The target is a thioredoxin domain-containing protein from Acidihalobacter.

Target sequence: MSIASYLIPTVIVGYLAWQWRPLWRARRQRGQAALGLERVFPAGVPDKAAVYFWSSHCVMCRGMTPIIERLAQERGDIACLDAEREVTLAKGLGVMATPSLVVIRGGHIARIVVGAQSEPRIRRLLDETPSDPDAPGDSNGSRG

Starting nanobody, numbered sequentially along its chain: EVQLVESGGGLVQAGGSLRLSCVASGITVSKHLMAWYRQPPGNERDWVATIFKDDIKYADSVKGRFTVSRDNAKNTLYLQMNSLEPEDTATYYCWDQFWPIWGQGTLVTVSS

All structures and binding effects described here are computed, not measured in a laboratory.

Q: What does Q97A, in the binder's CDR3, do?

A: It is predicted to impair binding severely. Q97 hydrogen bonds to the backbone of target V40 and I78, and the variant has no reliable bound structure. Alanine's methyl group cannot make those bonds, which probably removes an anchor.

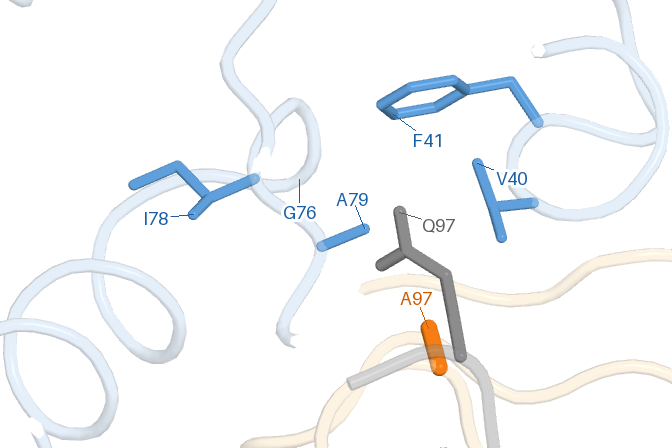
Q97A on the earlier pose near target V40 and I78, with the old side chain gray, the new one orange and target residues blue. These views use one predicted model apiece and draw its polar contacts as dashes; the text follows the consensus of the predictions, so the two can differ.

Q: How does L33H+W95M+Q97Y+F98M, spanning CDR1 and CDR3, fare?

A: It ranks far worse, with no convincing placement on the target. Besides replacing Q97, it changes the side chains touching target G76 (binder L33), V40 and P42 (binder W95), and I68, E69, A72 and C80 (binder F98). No single mutation can be blamed.

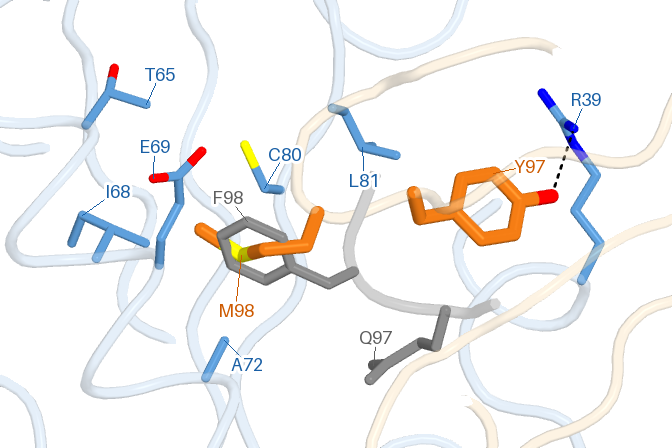
F98M and Q97Y near target I68, E69, A72 and C80.

Q: What about L33Y alone, in CDR1?

A: It comes out ahead in the prediction and is kept. Leucine lies against target G76, whereas tyrosine meets target P42, and aromatic rings often stack well on proline. CDR3 may contribute too: binder Q97 gains contact with target A79, and binder W99 with target W54.

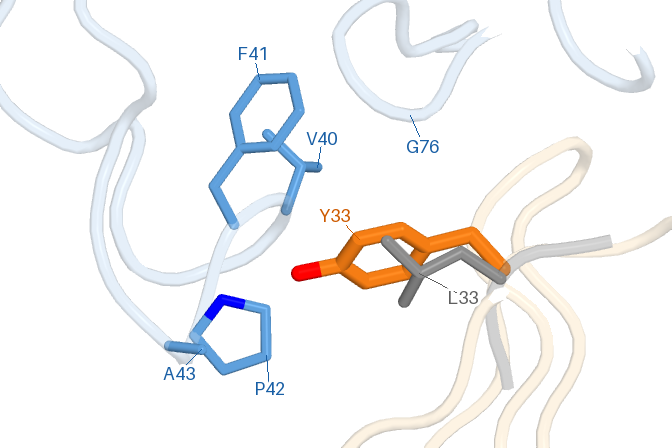
L33Y near target P42 and G76.

Q: How does F52V, in CDR2, compare?

A: It is expected to reduce affinity greatly. The phenyl ring covers target Q73 through G76, while the short, branched valine makes no lasting contact. The binder shifts, its Y33 and framework W47 both leave target P42, and W47 also leaves target A43. In this design, the ring may help hold the orientation.

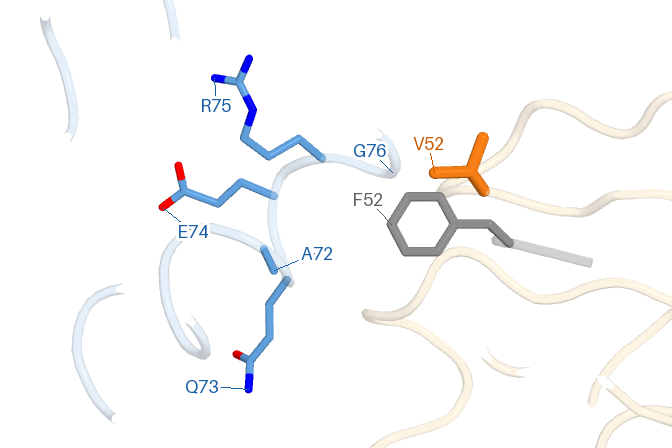
F52V beside target Q73, E74, R75 and G76.

Q: What follows from F52S+P100T, in CDR2 and CDR3?

A: The pair ranks better and becomes the best design so far. Serine only grazes target E74, but threonine rests against target A79 and L81, where proline had only marginal contact with L81 and R85. The binder again shifts, with Y33 and W47 giving up the same contacts as before. This time, binder K31 forms a backbone hydrogen bond with target E74, binder Y33 also meets E74, and binder H32 hydrogen bonds to target E69. These gains plausibly outweigh the losses, though neither mutation alone can take credit.

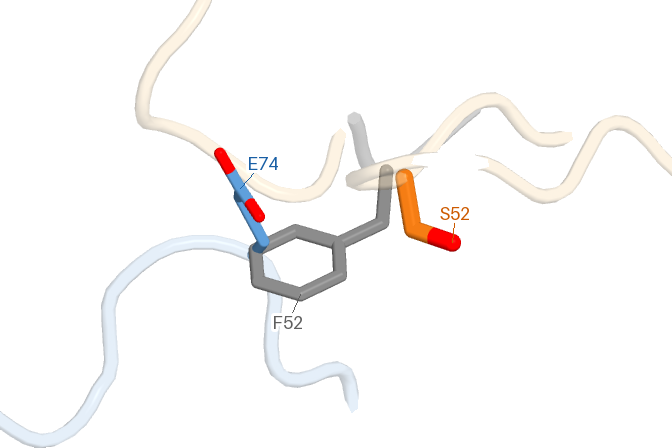
F52S near target E74, with the old binder overlaid on the new pose.

Q: What is the effect of S30G+K31R+Y33R+S52T, in CDR1 and CDR2?

A: It falls far behind in the prediction and yields no dependable complex. All four original residues touch target E74, S30 and S52 only lightly. Replacing Y33 removes a ring from target E74 through G76 and may bring a positive charge near target R75, but the cause is not isolated.

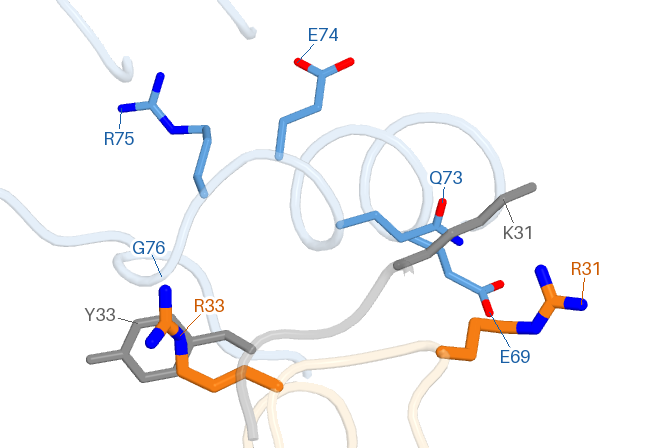
Y33R and K31R near target Q73, E74 and R75.

Q: Does F98L, in CDR3, change the ranking?

A: It ranks about the same, and F98 stays. Leucine retains contact with target E69, A72, I78 and C80, along with the backbone hydrogen bond to C80. Contact with target I68 goes, as do the bonds from binder H32 and W99 to target E69, while binder T100 gains target V40. This largely nonpolar patch apparently does not require an aromatic ring.

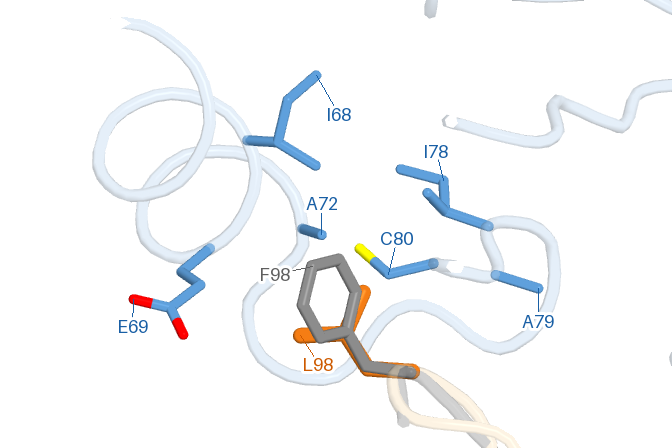
F98L among target I68, A72, I78 and C80.

Q: How does Y33R+F98D, in CDR1 and CDR3, perform?

A: Binding is predicted to be badly impaired, and no clear pose emerges. Aspartate would put a charge into the nonpolar site around target I68, A72 and I78, which is probably costly. Arginine also replaces the ring beside target R75, so either mutation or both could be responsible.

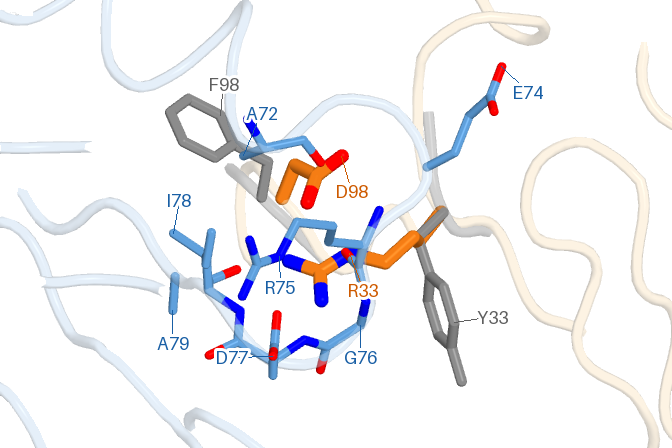
F98D and Y33R on the earlier pose near target A72, R75 and I78.

Q: What happens with Q97R, in CDR3?

A: It ranks far worse. Glutamine hydrogen bonds to the backbone of target V40 and touches target F41 and G76, while the variant cannot be placed reliably. The longer, charged side chain may not fit with the binder in its present orientation.

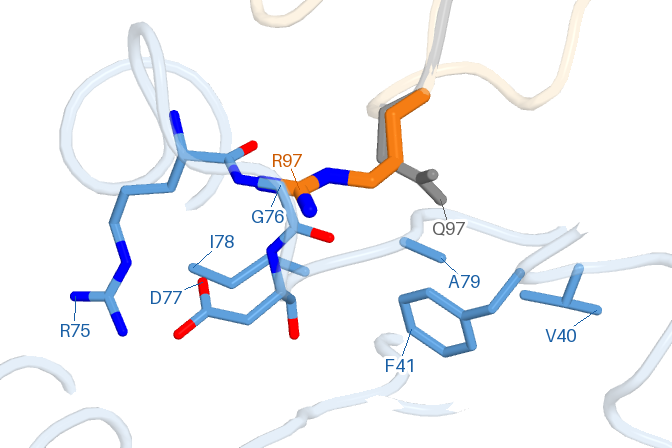
Q97R on the earlier pose near target V40, F41 and G76.

Q: What does D55N, in CDR2, do?

A: It is expected to enhance affinity and is carried forward. The mutation removes a negative charge, but neither residue consistently touches the target. Binder T100 gains contact with target V40, and binder K31 loses its backbone bond to target E74. These contacts do not explain the improvement.

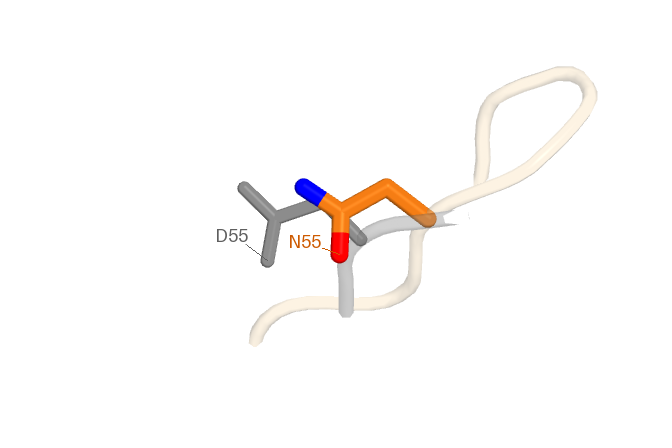
D55N, with no target residue close enough to draw.

Q: How does the CDR2 reversion S52F fare?

A: It comes out behind in the prediction, so S52 stays. Serine has no stable contact, whereas phenylalanine covers target Q73 through G76. The pose moves: binder W47 regains target P42 and A43, and binder K53 bonds to the backbone of target Q73. However, binder H32 loses target E69 and binder Y33 loses target R75. The CDR1 losses may cost more than the ring supplies.

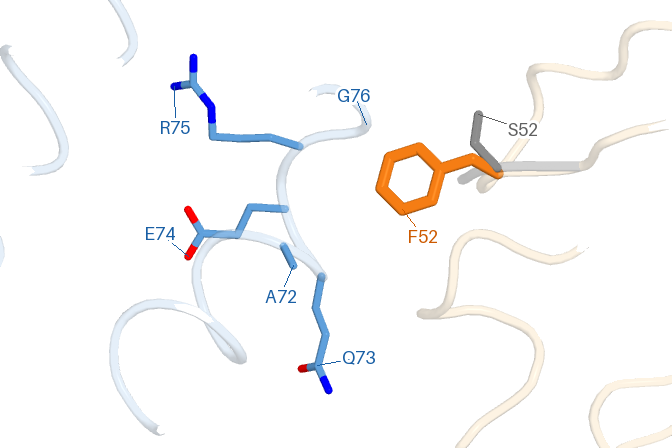
S52F near target Q73 through G76, with the old binder overlaid on the new pose.

Q: What does Q97R do with binder N55 in place?

A: Again it is predicted to impair binding severely. Glutamine's bond to the backbone of target V40 is given up, and no trustworthy complex results. Removing the charge at binder position 55 is evidently not enough to accommodate arginine.

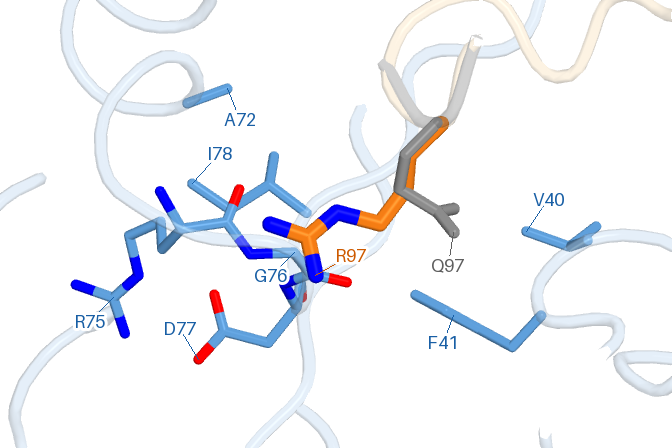
Q97R on the earlier pose near target V40, G76 and I78.

Q: What about T100M, in CDR3?

A: It ranks far worse, leaving the binding mode uncertain. Threonine sits against target V40, A79 and L81. Methionine suits such nonpolar neighbours chemically, so its length may be the problem: both threonine and the earlier proline are compact.

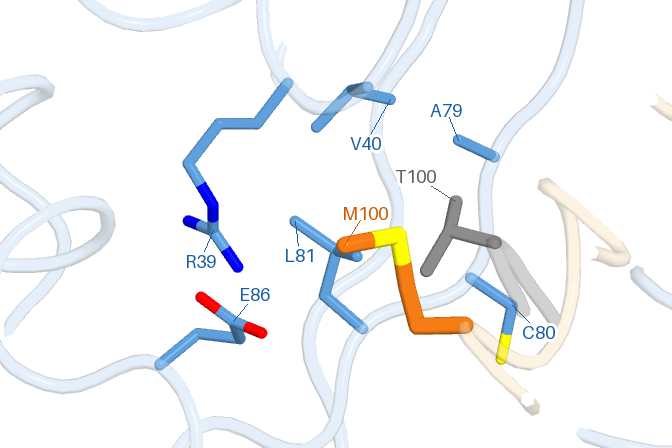
T100M near target V40, A79 and L81.

Q: How does K31G+H32R+Y33H+W95Y, in CDR1 and CDR3, compare?

A: It is expected to reduce affinity and is dropped. Binder R32 turns the hydrogen bond with target E69 into a salt bridge, binder H33 bonds to target D77, and binder Y95 bonds to the backbone of target V40. Yet glycine scarcely reaches target Q73, binder Q97 loses target G76, and binder T100 loses target V40 and A79. The new polar bonds apparently do not repay the lost packing.

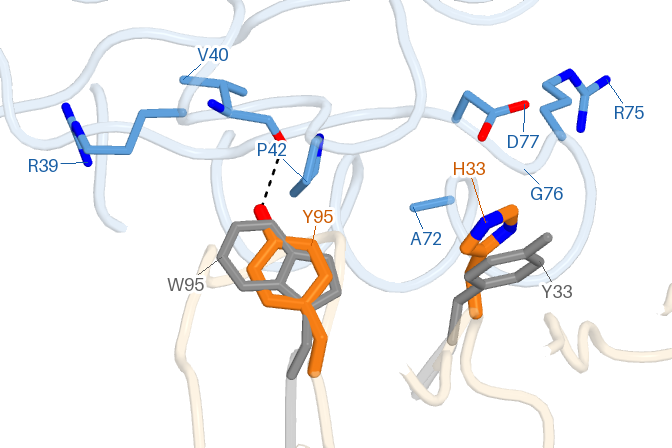
Y33H and W95Y near target V40, P42, G76 and D77.

Q: What is the effect of F98Y, in CDR3?

A: It lands far behind in the prediction, without a credible bound pose. Phenylalanine fits among target I68, E69, A72, I78 and C80. Since leucine is tolerated, tyrosine's extra hydroxyl is probably too bulky or too polar for this site.

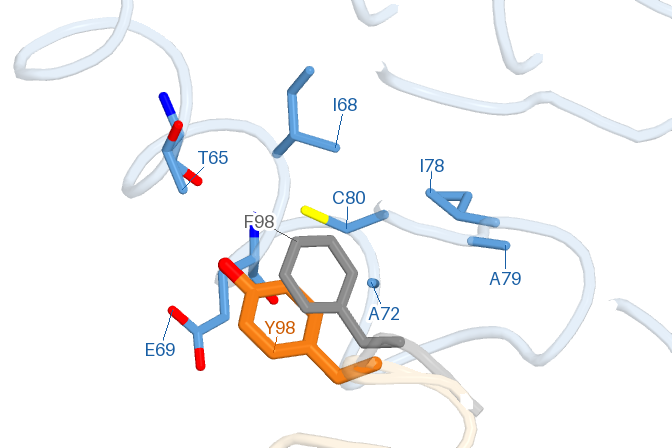
F98Y on the earlier pose among target I68, A72, I78 and C80.

Q: How does I27D+Y33W+Q97L+W99V, in CDR1 and CDR3, perform?

A: It ranks far worse and gives no well-defined complex. Leucine cannot reproduce the side-chain bond from binder Q97 to target V40. Valine is much smaller than binder W99, which touches target W54, T65, E69 and C80 and hydrogen bonds to E69. Both losses are plausible causes, as are the CDR1 mutations.

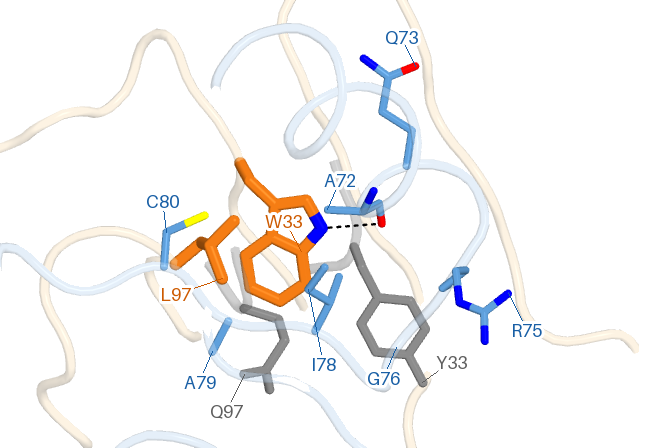
Q97L and Y33W near target R75, G76 and I78.

Q: What comes of H32R+S52F+I56T+Q97R, across all three CDRs?

A: It is predicted to improve binding and becomes the best design so far. Where glutamine bonded to target V40, binder R97 hydrogen bonds to the backbone of target V40, G76 and I78, a role suited to arginine's several donors. Binder R32 forms a salt bridge with target E69, and binder F52 covers target Q73 through G76. Binder position 56 has no lasting contact before or after.

As the pose shifts, binder W47 regains target P42 and A43, and binder K53 bonds to the backbone of target E74. Binder Y33 leaves target R75 and G76, and binder Y37 leaves target P42. S52F and Q97R each rank worse alone, so context matters. Perhaps F52 favors an orientation with room for R97, while the long R32 keeps the hold on target E69 that histidine loses. No variant isolates this mechanism.

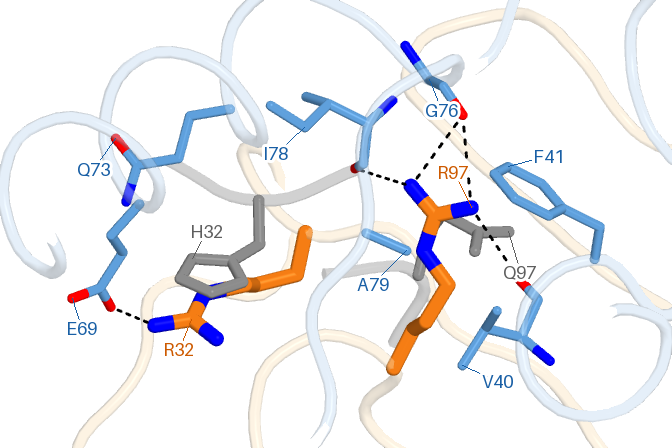
Q97R and H32R near target V40, E69, G76 and I78.

Q: What does F98Q, in CDR3, do?

A: It is expected to reduce affinity sharply. Glutamine hydrogen bonds to target E69 but gives up the ring's packing against target T65, I68, A72 and C80. Binder R32 also loses its salt bridge. A polar bond seems a poor exchange for filling this patch.

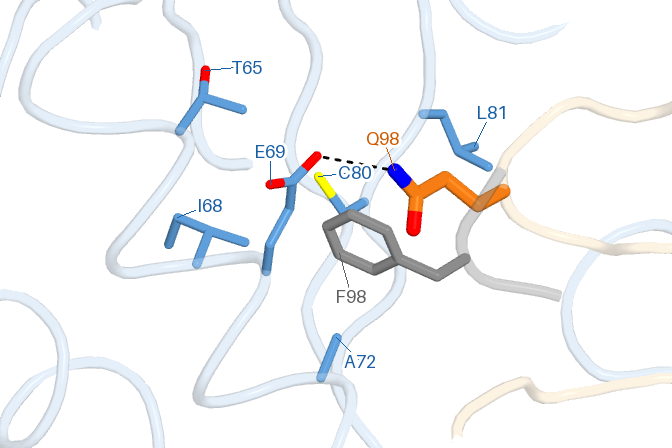
F98Q near target T65, I68, E69, A72 and C80.

The best design overall carries H32R+L33Y+D55N+I56T+Q97R+P100T and ranks far better than the start.

Final sequence: EVQLVESGGGLVQAGGSLRLSCVASGITVSKRYMAWYRQPPGNERDWVATIFKDNTKYADSVKGRFTVSRDNAKNTLYLQMNSLEPEDTATYYCWDRFWTIWGQGTLVTVSS

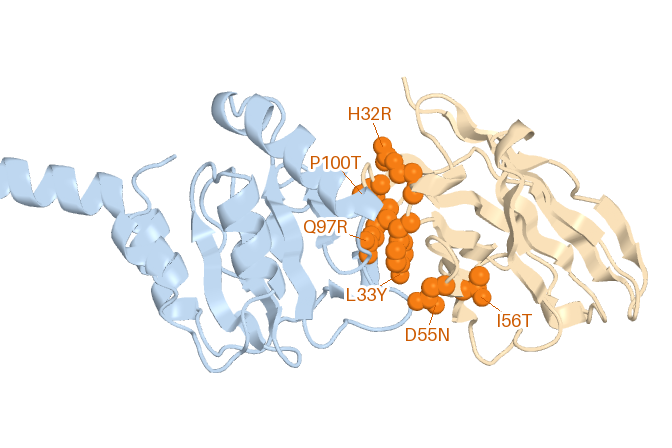
The final complex, with the target pale blue, the binder pale orange and side chains that differ from the start as orange spheres.

The predictions favor a binder anchored through CDR3. Position 98 needs a nonpolar side chain against the target patch around A72 and C80: phenylalanine, or leucine in the one setting tried. Position 97 needs a hydrogen bond donor for the target backbone around V40. Glutamine serves, while arginine is favored only in the company of R32, F52 and T56. A compact residue suits position 100, and binder W95 and W99 remain against target P42 and W54, respectively, though neither is mutated alone.

Around this core, the favored design pairs binder R32 with target E69, lays binder F52 over target Q73 through G76, and sets binder W47 against target P42 and A43. Binder Y33 and N55 each help when introduced, although neither is among the final contacts. The predictions argue against alanine at binder position 97, tyrosine or glutamine at 98, methionine at 100 and valine at 52. They also favor judging positions 32, 52 and 97 together, since the side chain that suits each appears to depend on how the binder sits.